Tuning a minibinder against a CoA-binding protein

The starting design is an 88-residue helical minibinder, and its target is a CoA-binding protein from Myxococcota, possibly just one domain of it.

Target: MTADRATIDELLAQERLLLMGASTDEKAFSRAVMRELLEKGYDVVPVNPHVEGPIEGREAYTDVAHVPGEVGAAIVMTSAEHAADAVRECLAAGVPRIWLHRGAGPGSVSDEAIALCREAGVPLVAGECPLMFVKEAGFVHRVHRFGKKVAGTLPQ

Starting design: MREFYNLLESFLESGDKEQFRELLEIVVSQLDNMDPSVLSEDEKGMHQALKKTKEIADNGGEVDENTYDFVYFFFRILYYLVEDILNQ

The two are predicted to dock like this:
């Protein structure tokens, strides 16, 4: 993990967030992340090049250039192979803070995306899931309750 | 419990595919042996998602990124829950 708690808190204090790679599949994990952030009062703006309508009831965009107004940060939930392009897009639009989500498998956080953020001098959180740091409601609470039941079945 | 905790810690640090499969085997086995009436409908869905993920992993298939992200998140939650139990 490449950020201290102060940087995490700074990013999560922003009101308006881009969600890069918000899935068109409502059952996807990125959708659960979006729903949780919306429930906490964040203004979440989904960006997905394949989107064909609203996501979670929010106007969705195919690229950052079409997003009206300013955002405080972007959460990048694309695959690692696409993360650098997503970061370039965000930085070109003037997004001042970047959160790189931990993607699938070993080496899941793009070294190139990290380097781009550091060269730009923007606050960066890399390799973390936002759901670990927001105050629980909804989905996180349900996963926690489920986890307690599983933990209760394990040999002492 | 200590062995399971160590496996969780190792997997969460490495992303090792065999450790991922071993964790799924343990968790799905425990859930399969549980009385399903103790699970909410939502929790039954999480059980089935883990079960499908295990089947894909056992057959050498690719787990899609969104499913993997959910399972990884669940294992992080489980890691802290088990840690709390062990540190009582």
């Amino acid at each position: 993990m490449t950020a201290d708690r102060a940087t995490i808190d700074e990013l999560l204090a922003q009101e308006r967030l881009l969600l890069m790679g918000a899935s068109t599949d409502e059952k996807a994990f990125s959708r659960a992340v979006m729903r949780e952030l919306l429930e906490k009062g964040y203004d979440v703006v989904p960006v997905n090049p394949h989107v064909e309508g609203p996501i979670e009831g929010r106007e969705a965009y195919t690229d950052v250039a079409h997003v009206p107004g300013e955002v405080g940060a972007a959460i990048v939930m694309t695959s690692a192979e696409h993360a650098a392009d997503a970061v370039r897009e965000c930085l070109a639009a003037g997004v001042p803070r970047i959160w790189l989500h931990r993607g699938a498998g070993p080496g899941s956080v793009s070294d190139e995306a990290i380097a781009l953020c550091r060269e730009a001098g923007v606050p960066l959180v890399a390799g973390e899931c936002p759901l670990m740091f927001v105050k629980e409601a909804g989905f996180v609470h349900r996963v926690h309750r489920f986890g307690k039941k599983v933990a209760g079945t394990l040999p002492q | 419990m200590r062995e399971f905790y160590n496996l969780l810690e190792s997997f969460l640090e490495s992303g090792d595919k065999e450790q991922f499969r071993e964790l799924l085997e343990i968790v799905v086995s425990q859930l399969d042996n549980m009385d399903p009436s103790v699970l909410s409908e939502d929790e039954k869905g999480m059980h089935q998602a883990l079960k499908k993920t295990k089947e894909i992993a056992d057959n050498g298939g690719e787990v899609d990124e969104n499913t993997y992200d959910f399972v990884y998140f669940f294992f992080r939650i489980l890691y802290y829950l088990v840690e709390d139990i062990l540190n009582q």

The binder's fourth helix runs across the target's Phe29, Met132 and Val143. Its second and third helices meet the target around Phe146 and Val150, with salt bridges to Arg142 and Lys149, while its N-terminus lies against the target's tail. All structures and binding changes here are computed, and none has been checked by experiment.

Each candidate adds two binder mutations to the current lead, which at first is the starting design.

1. Which way does Asn66→Phe + Val82→Trp shift predicted affinity? Sharply downward. Asn66 rests on the target's Ala28, and Val82 only grazes its Leu154. Two large aromatics may be too much for these spots, but the candidate has no reliable pose to confirm that.

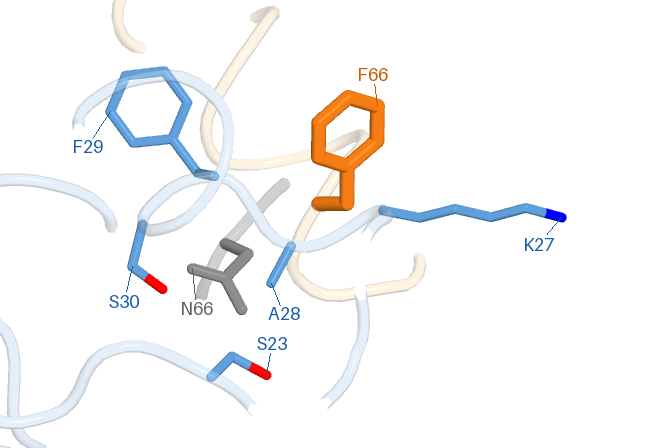
Asn66→Phe by target Ala28 and Phe29, with the old side chain gray, the new orange and the target's residues blue, as in every close-up. Here and below, any dashes link polar atoms that lie close in one sampled model; the text counts only contacts that most of the models share.

2. Is Glu43→Leu + Phe74→Leu favourable for binding? No, it is predicted to be unfavourable. Leu43 still meets the target's Phe146 but cannot keep the salt bridge to Lys149, and the smaller Leu74 no longer reaches target Val150. A new bridge from binder Asp42 to target Arg145 apparently does not compensate.

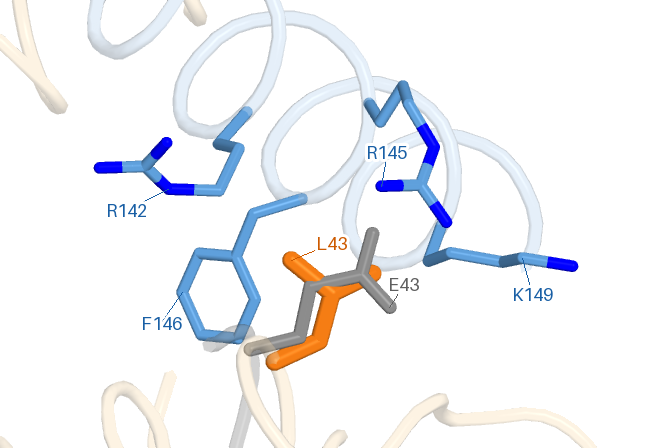
Glu43→Leu beside target Arg145, Phe146 and Lys149.

3. Gain, loss or no change from Tyr68→His + Ile77→Thr? A predicted loss. His68 touches the target's Ala104 just as the tyrosine does. Thr77 keeps target His144 but exchanges Met132 for Val143, and a smaller, polar side chain may suit this greasy patch less well.

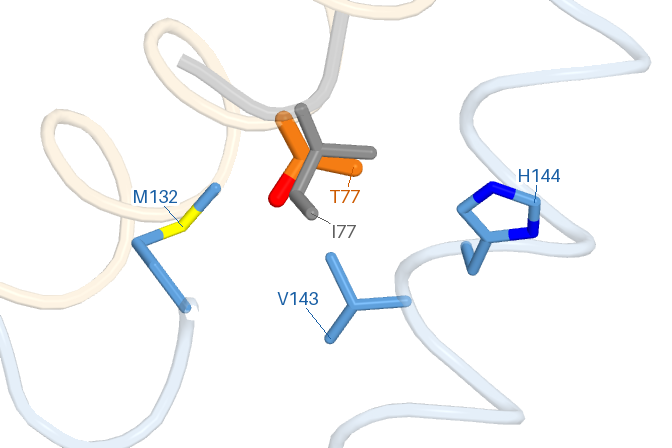
Ile77→Thr among target Met132, Val143 and His144.

4. Where does Phe4→Tyr + Glu43→Asp push binding? Nowhere much, by prediction, so the lead stands. Tyr4 adds the target's Pro155 to its Leu154 contact. The shorter Asp43 packs less against target Lys149 but preserves the salt bridge.

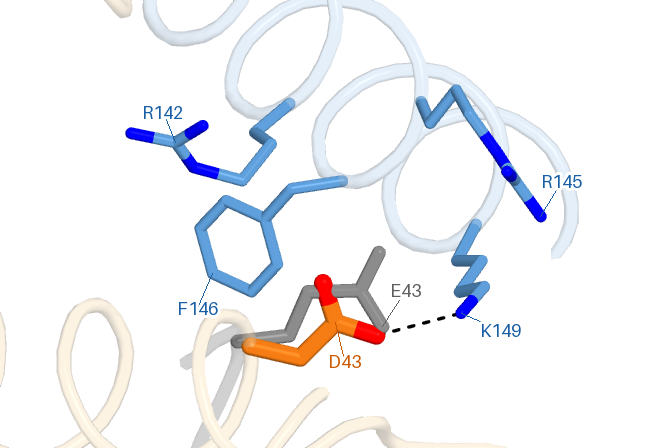
Glu43→Asp near target Phe146 and Lys149.

5. How should affinity move with Ser14→Asp + His47→Ser? It likely stays about level, and neither mutation is kept. Both positions start on the fringe of the interface. Asp14 loses a faint touch on the target's Pro106, while Ser47 settles against its Phe146.

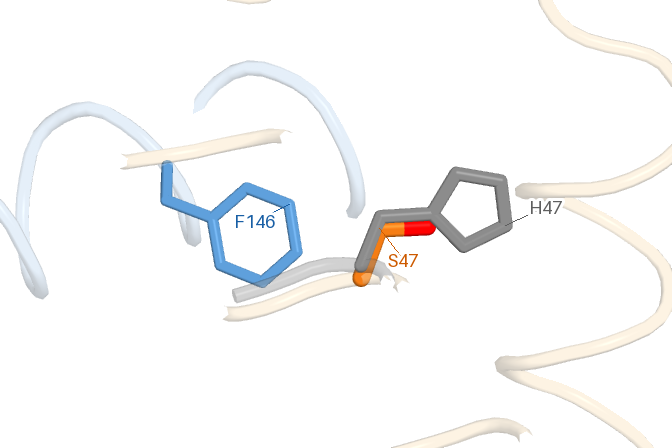
His47→Ser next to target Phe146.

6. Would Ser14→Arg + Phe73→Ile help binding? No, it is expected to hurt. Arg14 finds no lasting partner. Phe73 fills a hydrophobic pocket, and isoleucine retains the target's Phe29, Cys129 and Met132 while losing Leu131, Phe139, Val140 and Val143. The underfilled pocket is the likely cause.

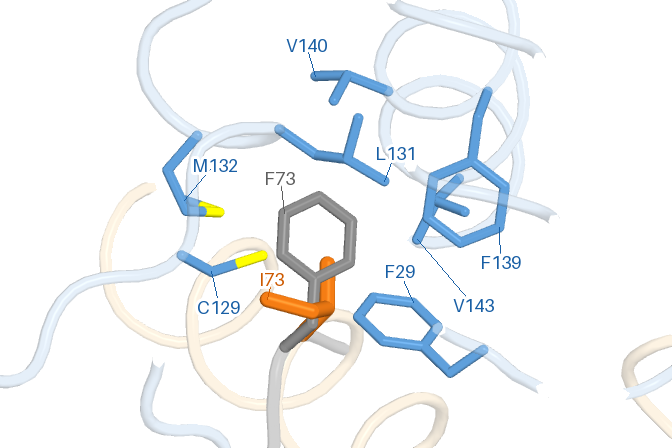
Phe73→Ile with target Phe29, Met132, Phe139 and Val143.

7. Does Met1→Tyr + Phe74→Met bring a gain, a loss or neither? A large predicted loss. In the lead, Met1 lies along the target's tail and hydrogen-bonds backbone to backbone with Pro155, while Phe74 covers target Val143, Phe146 and Val150. The candidate cannot be placed with confidence, leaving the cause open.

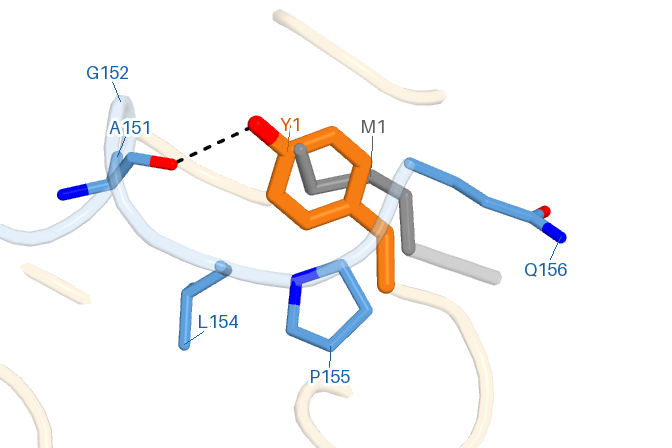
Met1→Tyr by target Leu154, Pro155 and Gln156.

8. In which direction does Glu43→Asp + Asn66→Asp move binding? Upward, in the prediction, making this the current lead. Asp43 holds the bridge to target Lys149. Asp66 keeps target Ala28 and adds hydrogen bonds to the backbone of Phe29 and Ser30, near a helix start, where a carboxylate is often welcome. Those bonds may explain the gain, though neither mutation is tried alone.

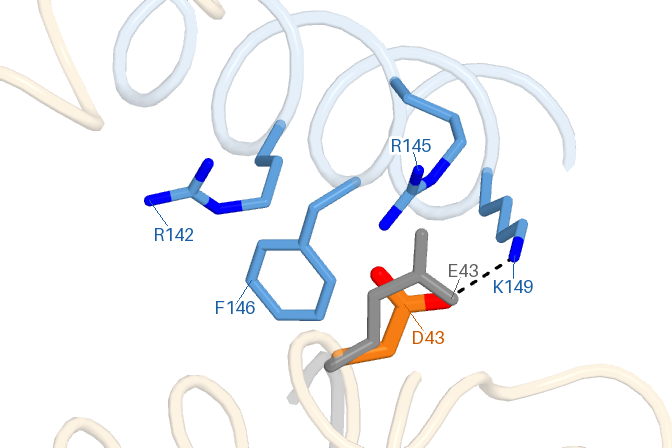
Glu43→Asp with target Arg142, Phe146 and Lys149.

9. What shift in affinity should Tyr68→Ser + Asp69→Glu produce? Likely a drop. Position 68 barely meets the target either way, and the longer Glu69 gains hydrogen bonds to target His101 and the Ala104 backbone. However, binder Asp66 and Phe70 both lose target Phe29, and Asp66 sits near the like-charged target Asp25, which may outweigh those bonds.

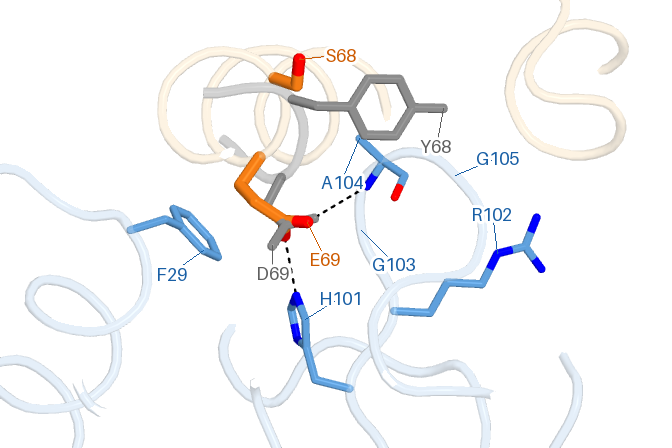
Asp69→Glu and Tyr68→Ser along the target loop from His101 to Gly105.

10. Is Asp69→Glu + Phe74→Lys a good change for binding? Yes, it is predicted to be, and it becomes the lead. Glu69 again bonds to the target's Ala104 backbone, and this time binder Phe70 gains target Ala28 and Ala32. Lys74 keeps only target Val143 of the ring's three partners, so its own contacts show no obvious advantage. Glu69's value seems to depend on its surroundings.

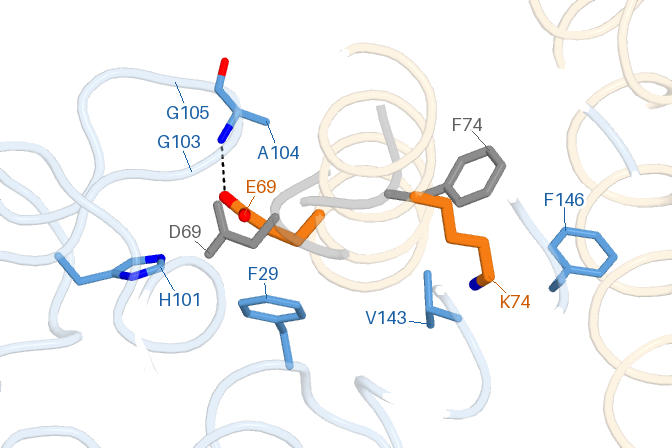
Asp69→Glu and Phe74→Lys with target Phe29, Ala104, Val143 and Phe146.

11. Better, worse or the same with Leu39→Ile + Tyr80→Glu? Predicted binding is worse. Ile39 gives up a marginal contact with target Lys149. Glu80 stays on target Met132 and adds a salt bridge to Lys135, but that charge pair may be worth less than an aromatic ring against methionine.

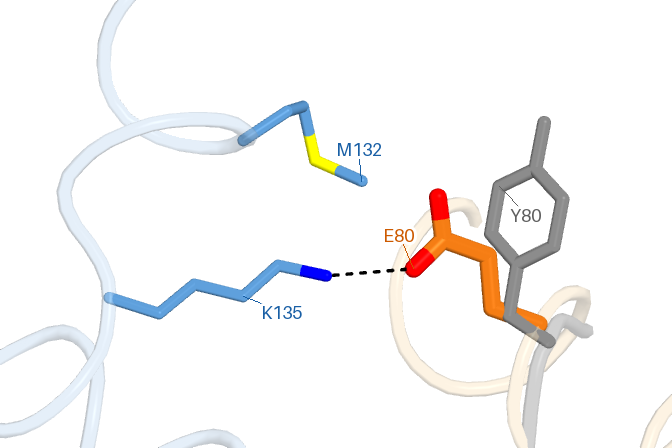
Tyr80→Glu beside target Met132 and Lys135.

12. Which way does Leu50→Tyr + Leu78→Arg drive binding? Steeply down, by prediction. Leu50 sits on the target's Phe146, and Leu78 nestles against its Gly147, Val150 and Ala151. No dependable pose emerges, but added bulk and charge plausibly disrupt this close nonpolar fit.

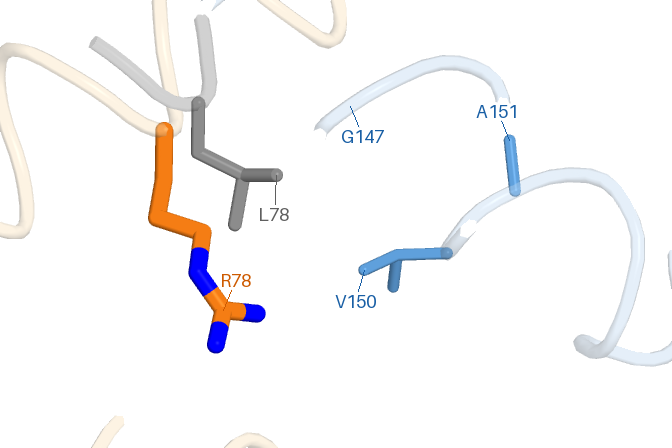
Leu78→Arg facing target Gly147, Val150 and Ala151.

13. What happens to affinity with Asp43→Phe + Ile85→Tyr? It likely falls a long way, and the binder's placement becomes uncertain. Phenylalanine cannot replace Asp43's bridge to target Lys149, and tyrosine may crowd the spot where Ile85 meets target Ala151.

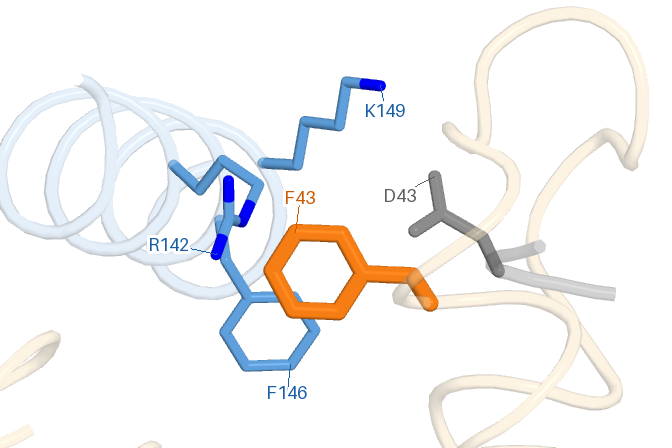
Asp43→Phe near target Arg142, Phe146 and Lys149.

14. Does binding benefit from Phe70→Arg + Leu78→Ile? No, it is predicted to suffer badly. Arginine puts a charge where Phe70 lies among the target's Ala28, Phe29, Ala32 and Phe139, and isoleucine reshapes the contact around target Gly147. Without a trustworthy pose, either could be responsible.

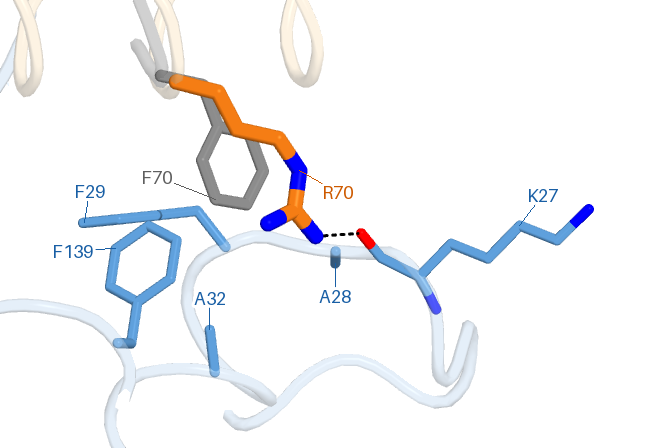
Phe70→Arg among target Ala28, Phe29, Ala32 and Phe139.

15. Gain, loss or no change from Phe4→Trp + Glu69→Val? A large computed loss. Trp4 adds target Pro155 to Leu154, as tyrosine does in candidate 4. Val69 keeps target Phe29 but loses Gly103 and Ala104, including the backbone hydrogen bond, which makes it the likelier culprit.

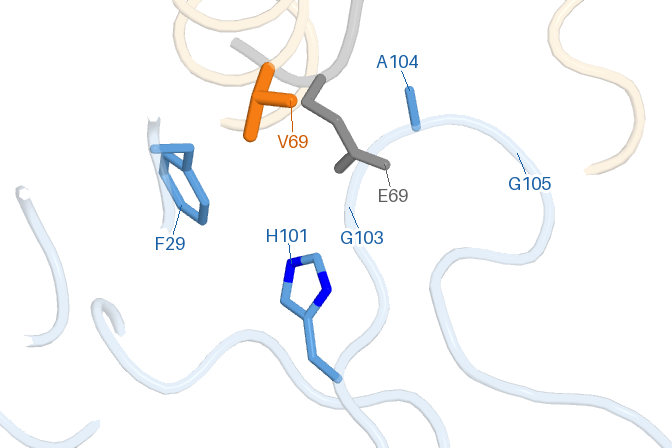
Glu69→Val between target Phe29 and the loop bearing Gly103 and Ala104.

16. Where does Tyr68→Ser + Arg76→Gln take binding? Upward, as modelled, and the candidate takes the lead. Ser68 only brushes target Ala104, where the tyrosine makes fuller contact. Gln76 stays on target Met132 but forfeits the salt bridge to Glu128. The contacts do not explain the gain, though they suggest this bridge is dispensable.

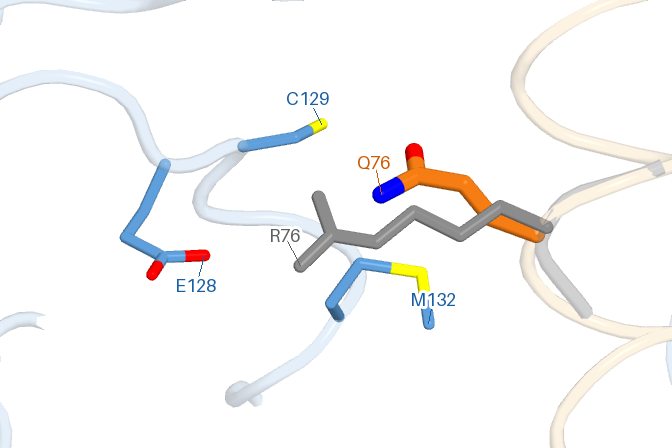
Arg76→Gln near target Glu128, Cys129 and Met132.

17. Which way does Gln30→Asn + Ser68→Val shift affinity? Likely upward, and both mutations join the lead. The shorter Asn30 keeps the hydrogen bond to target Thr153 and now packs against it instead of Leu154. Val68 skims target Ala104 much as serine does, so a snugger fit at position 30 is one possible reason.

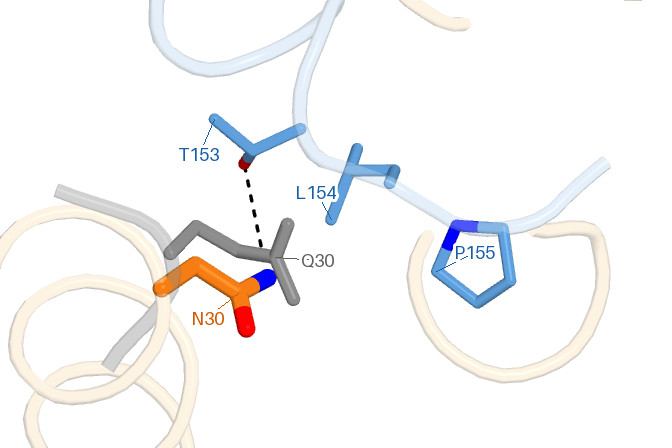
Gln30→Asn by target Thr153, Leu154 and Pro155.

18. Is Asp66→Arg + Gln76→Trp favourable for binding? No, it is predicted to be strongly unfavourable. Arg66 turns the repulsion from target Asp25 into a salt bridge and adds Lys27, but loses the hydrogen bond to the Phe29 backbone. That bond may matter more than the charge pairing, although Trp76, still on target Met132, could also be at fault.

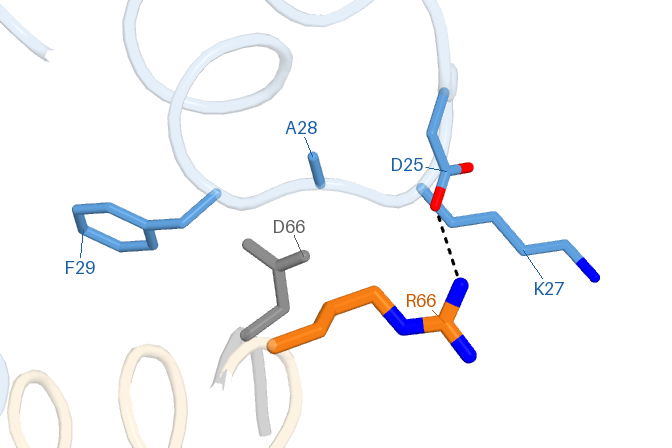
Asp66→Arg with target Asp25, Lys27, Ala28 and Phe29.

The best design is candidate 17, which has a confidently modelled interface and far better predicted binding than the start. It carries Gln30→Asn + Glu43→Asp + Asn66→Asp + Tyr68→Val + Asp69→Glu + Phe74→Lys + Arg76→Gln.

Final design: MREFYNLLESFLESGDKEQFRELLEIVVSNLDNMDPSVLSEDDKGMHQALKKTKEIADNGGEVDEDTVEFVYFKFQILYYLVEDILNQ

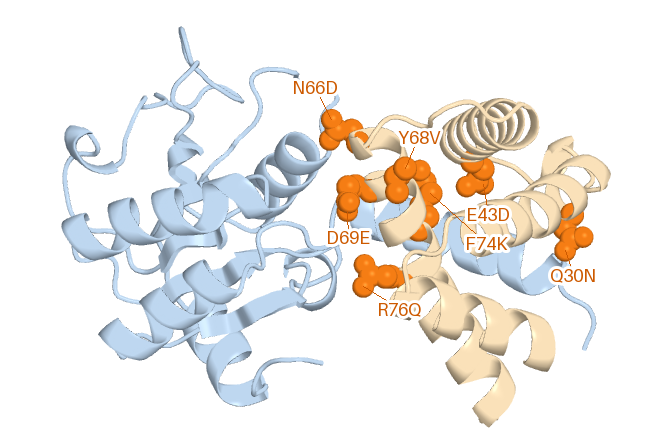
The final complex, with the target pale blue, the binder pale orange and side chains that differ from the start as orange spheres.

So what does this target want? Since every mutation comes with a partner, single-position lessons are inferences. The predictions favor a hydrophobic core on the binder's fourth helix: Phe70 and Phe73 against the target's Phe29 and Phe139, Ile77 and Tyr80 on its Met132, and Leu78 by its Gly147 and Val150. Binder Leu31, Met46 and Leu50 cover target Phe146.

Around that core, they favor well-placed polar groups. Binder Asp66 and Glu69 bond to the target backbone at Phe29 and Ala104, an acid at binder position 43 pairs with target Lys149, and binder Asn30 bonds to target Thr153. Binder positions 68, 74 and 76 can do without their original tyrosine, phenylalanine and arginine, though not every replacement fares well.

The predictions argue against shrinking or charging the core, stripping the acids from binder positions 43, 66 and 69, and trading ring packing or a backbone hydrogen bond for a new salt bridge.